The target was a DUF5615 domain-containing protein from Cytophagales.

Target sequence: MSALHFIVDTQLPPVLATYLRRKGFNATHTINYPSAQFLSDPEIRSIAIEENRIIITKDEDFSDYYWVKGTPPRVLQLTLGNIRNNDLVDLIESNLPQIVTLFEQGAGFVIFGRTELIAY

Starting binder sequence: SEIARTAARLREQLPDLPLEELSDEFKRILRQFVRRRTEAHKTGDAAALERHLAEFKAAVDRELRRLAQ

Folding the sequences together gives this model.
Amino acid sequence: MSALHFIVDTQLPPVLATYLRRKGFNATHTINYPSAQFLSDPEIRSIAIEENRIIITKDEDFSDYYWVKGTPPRVLQLTLGNIRNNDLVDLIESNLPQIVTLFEQGAGFVIFGRTELIAY
Amino acid sequence: SEIARTAARLREQLPDLPLEELSDEFKRILRQFVRRRTEAHKTGDAAALERHLAEFKAAVDRELRRLAQ
């Protein structure tokens, strides 16, 4: 079982967290928490820090935090634009081993785009 | 790790900034600087690196003056 834990941001579909759990990861979505879609960015960061979770998001405000404050939390930022849920899950599946490797090698922030995968 | 050290070197070029008080405009400039510096470093374009750093430092000075008002 992988040691990497995830929290999927509100604007991404809950099916992504379900998929990650099926692959053996400990993954949640903001809808799994009492405030659900009303969780603020600071509250999501607090959950990620307390539960040792990588935030999966489309929101650049989480990446701004990484650049100014550093880790924790760690962030996977998706820059995929408009994408259907099935296509999103397929893209994640195709790249998941490399994404996991980057975080295990010490990345605090990973950008996953259609033509790029960049770690910091 | 190598990745963490690489990120730290890039962050050394970012001054200590009060994240919660930064304008949306400055955040866009910050994200643009990171992207442009990454590309210029990859291609070895020293003139572009210098230009991007100078532009970013000017933006930082402007943002800090705004925060002081």

All structures and changes in binding described here came from computation, not experiment.

The first mutant changed the binder's Ile3 to Asn, Arg11 to Glu, Glu20 to Gln and Arg31 to Glu. Ile3 had rested on the target's Tyr120 and Arg11 on its Trp67, Arg31 had formed salt bridges with its Glu60 and Asp64, and Glu20 had no steady partner. Predicted affinity decreased relative to the starting design, which remained the incumbent. The mutant could not be placed reliably, perhaps because Glu31 brought negative charge to an acidic patch.

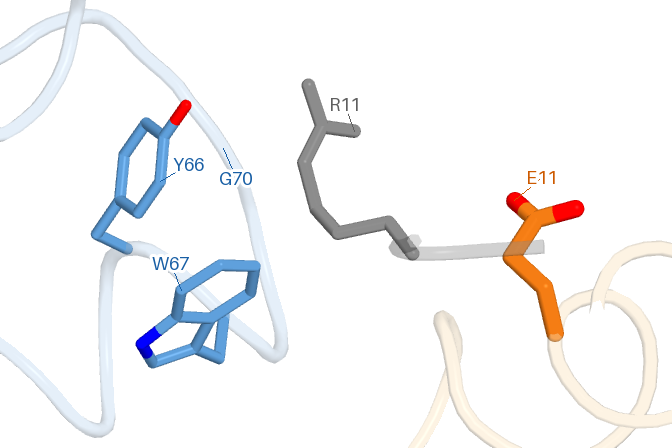
Arg11 to Glu is overlaid on the earlier pose near the target's Tyr66, Trp67 and Gly70, with the old side chain gray, the new one orange and target residues blue. Only one of the repeated predictions is pictured each time, with dashes for its possible hydrogen bonds; some don't hold up in repeat predictions, and the text doesn't count them.

Glu20 to Gln was then paired with Leu30 to Pro. Leu30, in the binder's second helix, had grazed the target's Asp64 and Val68. The predicted effect was negative, and the binding position was uncertain. Proline lacks the amide hydrogen that a helix needs, so it may have distorted this one.

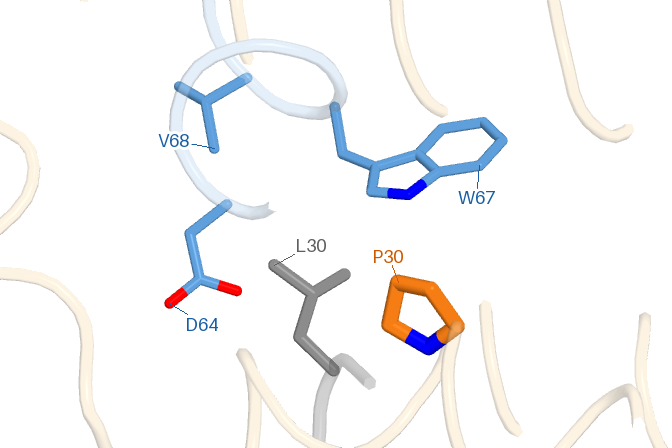
Leu30 to Pro is overlaid near the target's Asp64, Trp67 and Val68.

Next came Leu19 to Glu and Thr38 to Met. From a binder loop, Leu19 had lain against the target's Asp64, Tyr65 and Val68, while Thr38 had hydrogen-bonded to its Tyr120. The pair was predicted to be harmful, with no clear docking. Glutamate probably suited a partly oily, partly acidic surface poorly, and methionine has no hydroxyl to offer.

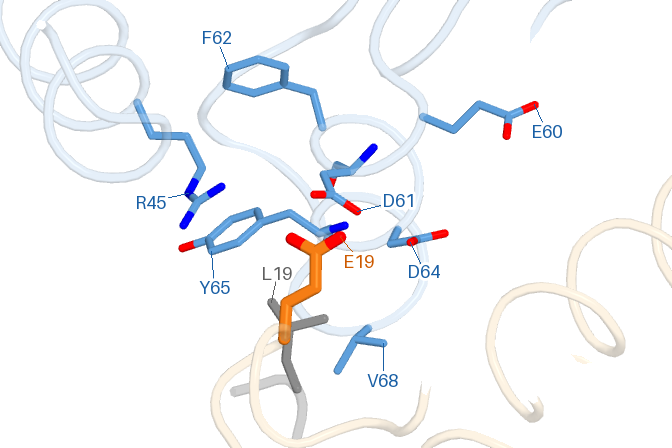
Leu19 to Glu is overlaid near the target's Asp64, Tyr65 and Val68.

Leu14 to Phe and Leu19 to His put rings into the loop, where Leu14 had touched the target's Trp67 and Leu19 the neighboring helical surface. Predicted affinity decreased, and no dependable complex emerged. Flat, rigid rings may have fitted poorly where leucines had sat.

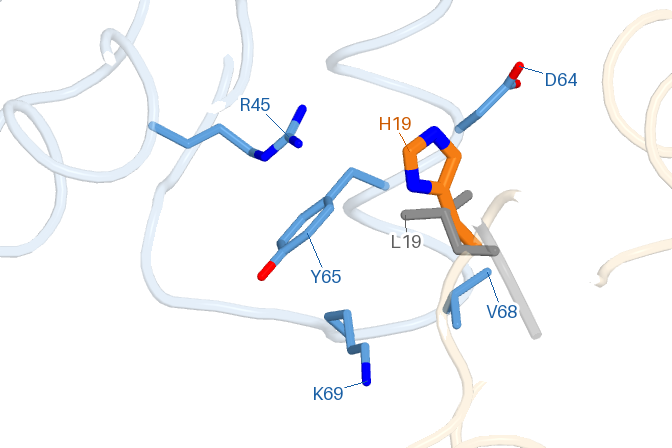
Leu19 to His is shown with the target's Asp64, Tyr65 and Val68.

The binder's first helix received Ile3 to Thr, Ala7 to Phe, Leu10 to Thr and Arg11 to Tyr. The old residues at 3 and 7 had met the target's Tyr120, and those at 10 and 11 its Trp67. This mutant had a negative predicted effect and an unresolved pose. Shrinking some side chains while enlarging others plausibly spoiled the fit around both rings.

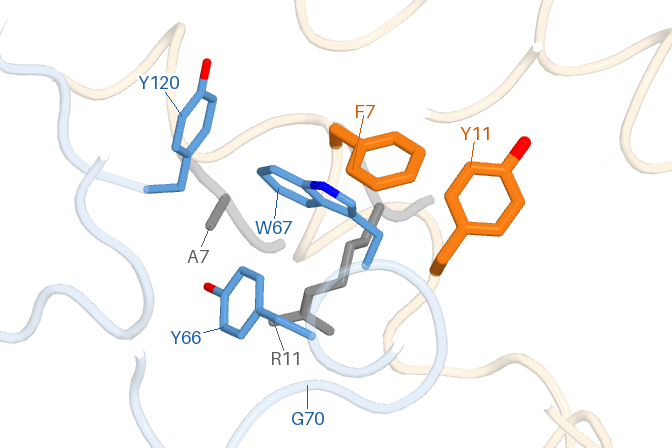
Arg11 to Tyr and Ala7 to Phe appear with the target's Trp67 and Tyr120.

Another loop mutant combined Leu14 to Trp with Leu22 to Asp. Leu14 had leaned on the target's Trp67, and Leu22 had brushed its Val68. The mutations were predicted to be harmful, and the placement was doubtful. Either tryptophan's bulk or a charge near nonpolar Val68 could have been responsible.

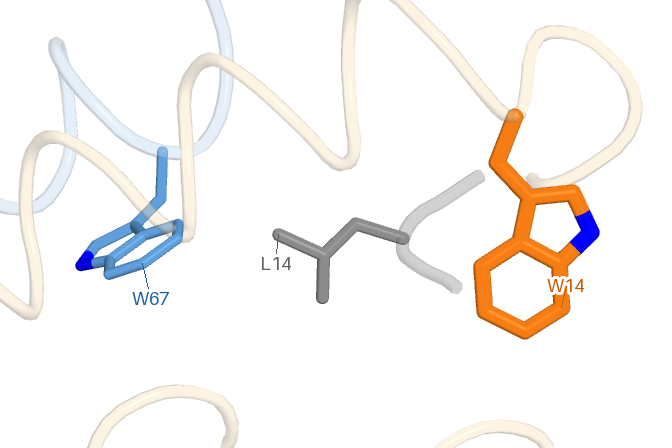
Leu14 to Trp is overlaid beside the target's Trp67.

Ala4 to Arg and Gln13 to Tyr, at positions without steady target contacts, accompanied Leu10 to Ala and Thr38 to His. Leu10 had contacted the target's Trp67, and Thr38 its Tyr120. Predicted affinity decreased, leaving no trustworthy pose. Trimming Leu10 may have removed useful nonpolar surface, though its share could not be separated.

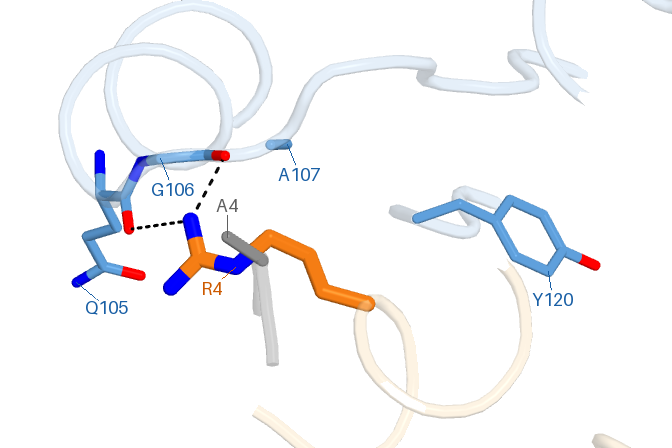
Ala4 to Arg is shown near the target's Gln105, Gly106, Ala107 and Tyr120.

The following mutant carried Ser1 to Leu, Ala7 to Leu, Leu17 to Glu and Leu30 to Gln. Ala7 had sat against the target's Tyr120, while the others had only skimmed the target, Ser1 at Gln105 and both leucines around Val68. The predicted effect was negative, with the docking unsettled. Making the leucines polar might have loosened the binder's own core.

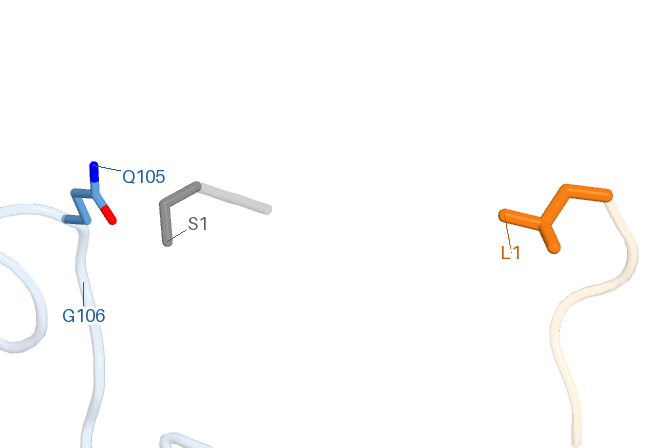
Ser1 to Leu is overlaid near the target's Gln105 and Gly106.

Leu14 to Val, Leu19 to Pro, Val34 to Ile and Thr38 to Tyr were tried together. On the target, Leu14 had touched Trp67, Leu19 had covered Asp64, Tyr65 and Val68, Val34 had met Trp67 and Tyr120, and Thr38 had hydrogen-bonded to Tyr120. Predicted affinity increased greatly, and this mutant became the incumbent.

The binder shifted on the target. Ile34 kept the contacts with Trp67 and Tyr120, Tyr38 lay along the target's strand at Ile118, Ala119 and Tyr120, and both made backbone hydrogen bonds to Tyr120. Pro19 nestled against the target's Tyr65, Val68 and Lys69, while Val14 had no lasting contact. The binder's Arg11 left Trp67 for Val68 and Lys69, and its Glu20 and Pro15 backbone gained hydrogen bonds to Tyr65 and Lys69, respectively. Broader coverage of the strand and a stiffer loop probably helped, but no single mutation could claim the gain.

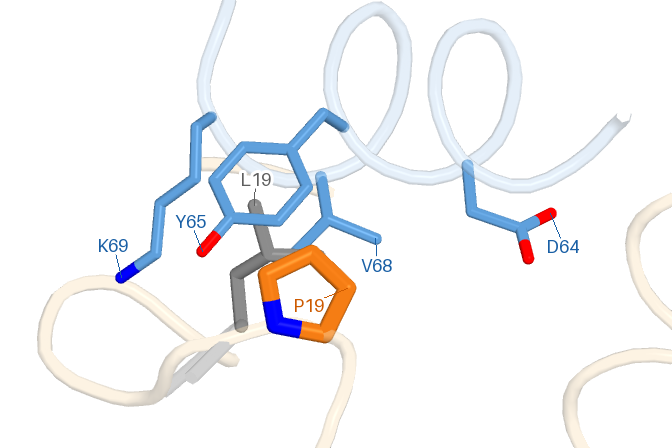
Leu19 to Pro is shown with the target's Asp64, Tyr65, Val68 and Lys69.

On this background came Arg11 to Leu and Leu30 to Asn. Arg11 had stretched across the target's Val68 and Lys69, and Leu30 now rested on its Trp67. The pair was predicted to be very harmful, and no reliable pose was found. Leucine lacks arginine's reach, and small, polar asparagine was probably a poor cover for tryptophan.

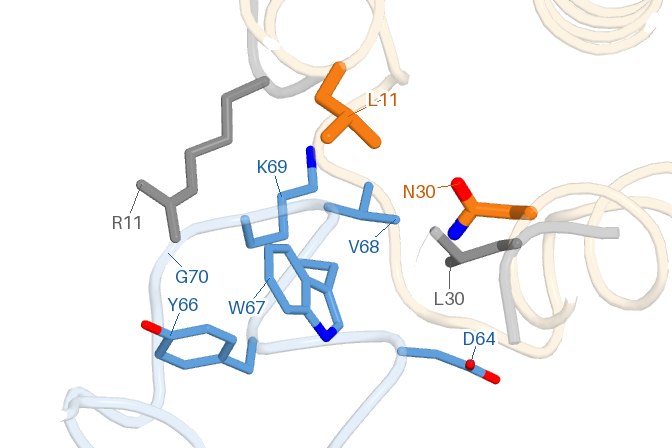
Leu30 to Asn and Arg11 to Leu are overlaid near the target's Trp67, Val68 and Lys69.

Leu17 to Lys, Leu30 to Arg, Ile34 to Phe and Arg35 to Ala followed. Leu17's backbone had bonded to the target's Lys69, Leu30 and Ile34 had shared its Trp67, and Arg35 had formed salt bridges with its Glu60 and Glu116. Predicted affinity decreased sharply, and the arrangement became unclear. Likely costs included the lost salt bridges and crowding around Trp67.

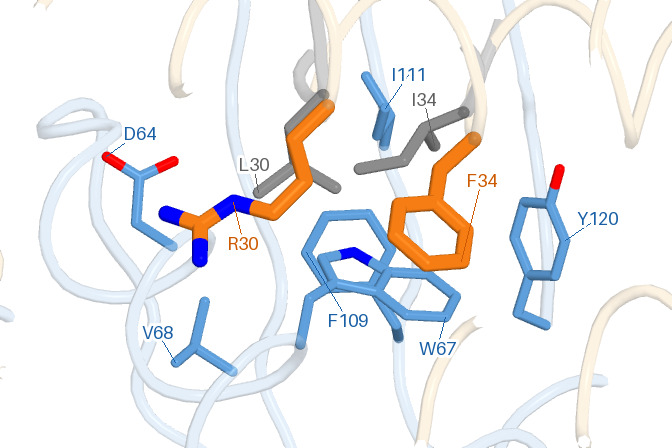
Ile34 to Phe and Leu30 to Arg are overlaid near the target's Trp67, Phe109, Ile111 and Tyr120.

The next set was Ala7 to Leu, Leu10 to Gln, Glu20 to Lys and Arg37 to Met. Glu20 had hydrogen-bonded to the target's Tyr65, and the others had lightly touched its Trp67, Val68 and Tyr120, respectively. The predicted effect was strongly negative, without a credible complex. Lysine cannot accept a hydrogen bond as glutamate does, which may have contributed.

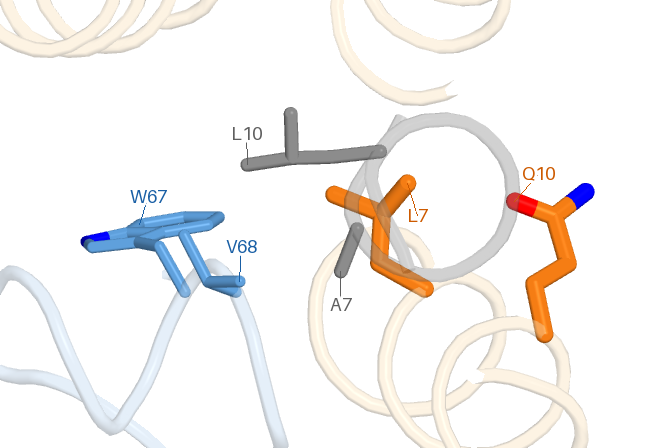
Ala7 to Leu and Leu10 to Gln appear beside the target's Trp67 and Val68.

Arg11 to Leu returned, this time with Tyr38 to Leu. Arg11 had contacted the target's Val68 and Lys69, and Tyr38 its strand from Ile118 to Tyr120. Predicted affinity decreased steeply, and the pose was indeterminate. Leucine presumably covered less of the strand, although the loss of Arg11 could also have explained the result.

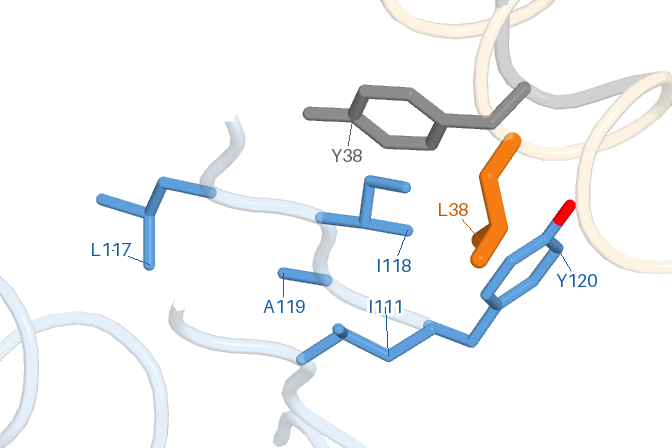
Tyr38 to Leu is overlaid near the target's Ile118, Ala119 and Tyr120.

Ala7 to Pro, Arg11 to Met, Glu20 to Asp and Arg31 to Lys came next. On the target, Ala7 had grazed Trp67, Arg11 had met Val68 and Lys69, Glu20 had bonded to Tyr65, and Arg31 had paired with Glu60, Asp61 and Asp64. The combination was predicted to be highly harmful and could not be docked with confidence. Proline may have disrupted the first helix, and lysine bridges several acids less readily than arginine.

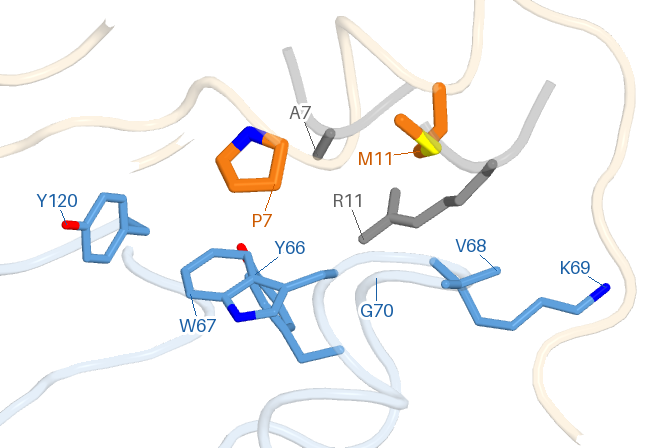
Arg11 to Met and Ala7 to Pro are shown near the target's Trp67, Val68 and Lys69.

Glu20 to Asp was also tried with Ala7 to Gln, again altering the hydrogen bond to the target's Tyr65 and the slight contact with its Trp67. The predicted effect was severely negative. In a shifted pose, Gln7 hydrogen-bonded to the target's Tyr66 and the backbones of its Gly106 and Tyr120, and Asp20 formed a salt bridge with its Arg45. The binder's Arg11, Pro15 and Leu17 all lost their hold on Lys69. The new polar contacts apparently did not repay the loss of the earlier fit.

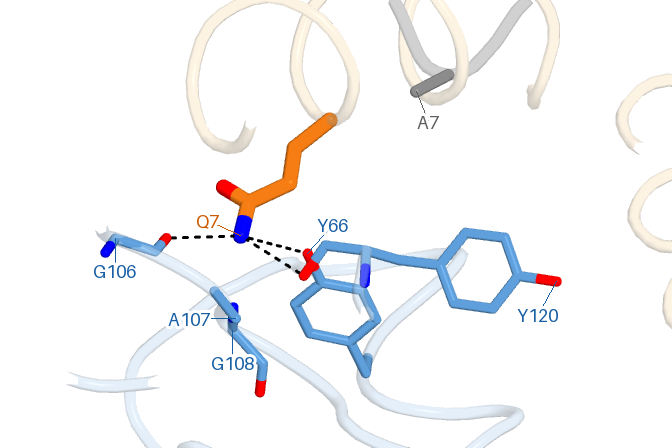
Ala7 to Gln is shown in the new pose, with the old binder overlaid, near the target's Tyr66, Gly106 and Tyr120.

A further mutant combined Leu10 to Lys, Pro15 to Asp, Leu22 to Ile and Leu30 to Tyr. Leu22 and, faintly, Leu10 had touched the target's Val68, Pro15's backbone had bonded to its Lys69, and Leu30 had lain on its Trp67. Predicted affinity decreased markedly, with no convincing placement. A more flexible loop or an oversized ring beside Trp67 might have been the cause.

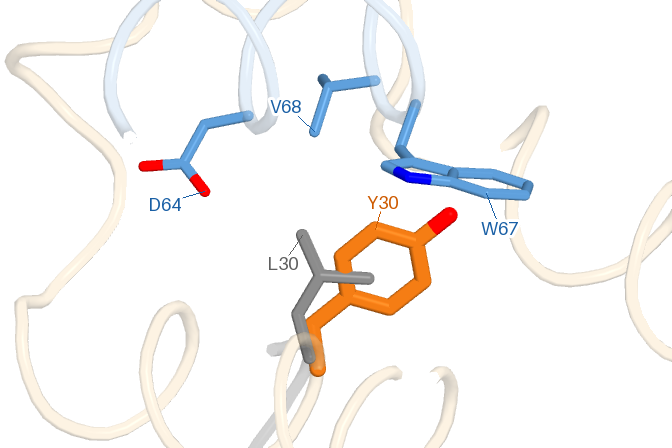
Leu30 to Tyr is overlaid near the target's Asp64, Trp67 and Val68.

Ile34 to Thr and Tyr38 to His altered the residues that had spanned the target's Trp67 and its strand from Ile118 to Tyr120. They were predicted to be very harmful, and the binding mode was left in doubt. Both replacements were smaller and more polar, suggesting that this patch needed ample nonpolar surface.

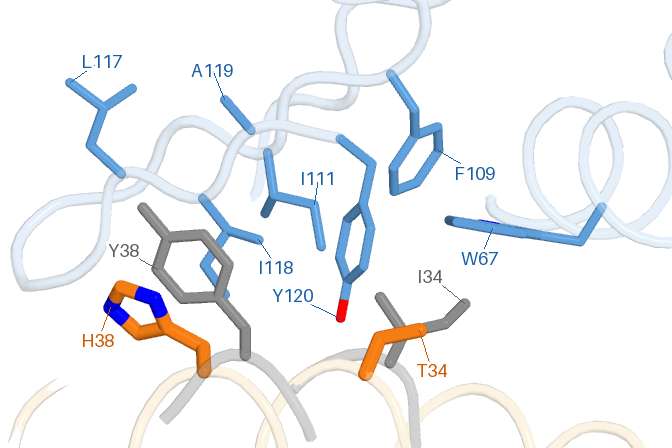
Tyr38 to His and Ile34 to Thr are overlaid near the target's Trp67, Ile118 and Tyr120.

Asp16 to Ser was joined by Pro19 to Leu, restoring the original residue at 19. Asp16 had brushed the target's Lys69, and Pro19 had fitted against its Tyr65, Val68 and Lys69. The predicted effect was heavily negative, and no firm pose resulted. The shifted interface may have depended on proline's rigidity, though losing an acid near Lys69 could also have mattered.

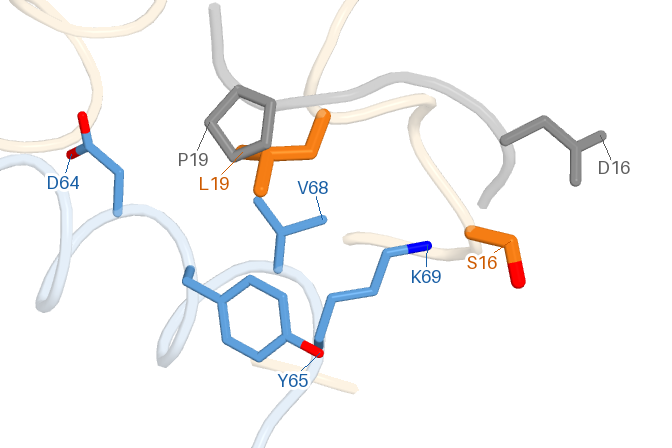
Pro19 to Leu and Asp16 to Ser appear with the target's Tyr65, Val68 and Lys69.

Ala7 to Val and Pro18 to Glu replaced residues that had made only glancing contact with the target's Trp67 and Tyr65, respectively. The pair was predicted to be helpful and became the incumbent. Val7 reached the target's Val68, while Glu18 hydrogen-bonded to its Tyr65 and formed a salt bridge with its Lys69. The binder's Pro15 lost its bond to Lys69, and Arg31 its salt bridge to Asp61. A modest nonpolar addition and a complementary charge seemingly outweighed those losses, though neither was tested alone.

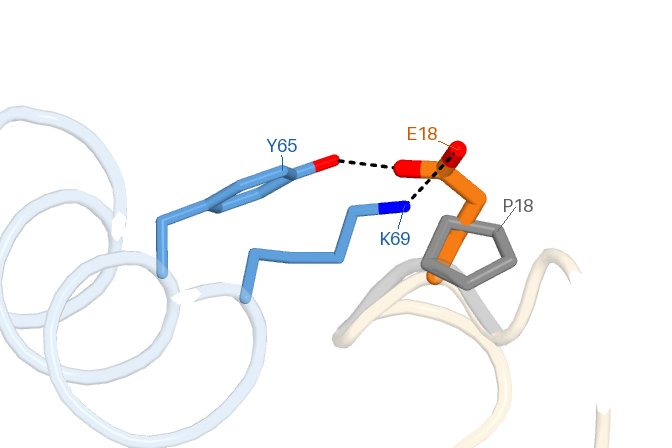
Pro18 to Glu is shown with the target's Tyr65 and Lys69.

That mutant was the best overall, with predicted affinity far above the start and a confidently modelled interface. It carried Val7, Val14, Glu18, Pro19, Ile34 and Tyr38.

Final binder sequence: SEIARTVARLREQVPDLEPEELSDEFKRILRQFIRRRYEAHKTGDAAALERHLAEFKAAVDRELRRLAQ

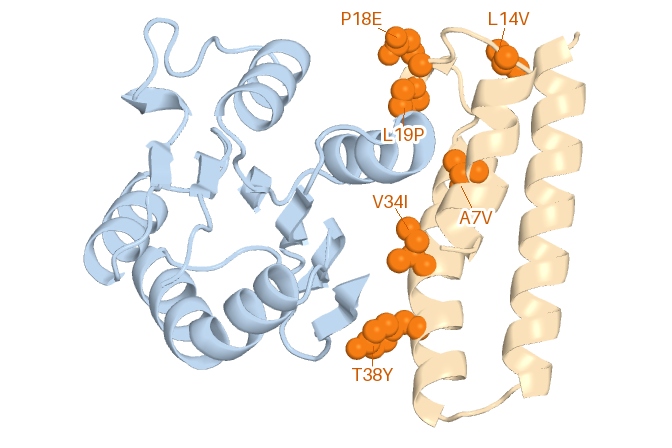
The final complex shows the target in pale blue and the binder in pale orange, with side chains that differ from the start as orange spheres.

The predictions favored a binder that covered the target's Trp67, Val68 and Tyr120 with aliphatic side chains, namely Ile3, Val7, Leu22, Leu30 and Ile34, and laid a large aromatic, Tyr38, along the target's strand. In the binder's loop they favored a rigid Pro19 flanked by Glu18 and Glu20, both bonding to the target's Tyr65, with Glu18 also pairing with its Lys69. They favored binder arginines at 11, reaching the target's Val68 and Lys69, at 31, facing its Glu60 and Asp64, and at 35, facing its Glu116.

Because mutations always came in groups, these preferences remained inferences. On the same footing, the predictions argued against prolines within the binder's helices, polar or bulky replacements at 30 and 34, smaller residues in place of Tyr38, and new polar contacts that came at the cost of the hold on the target's Lys69.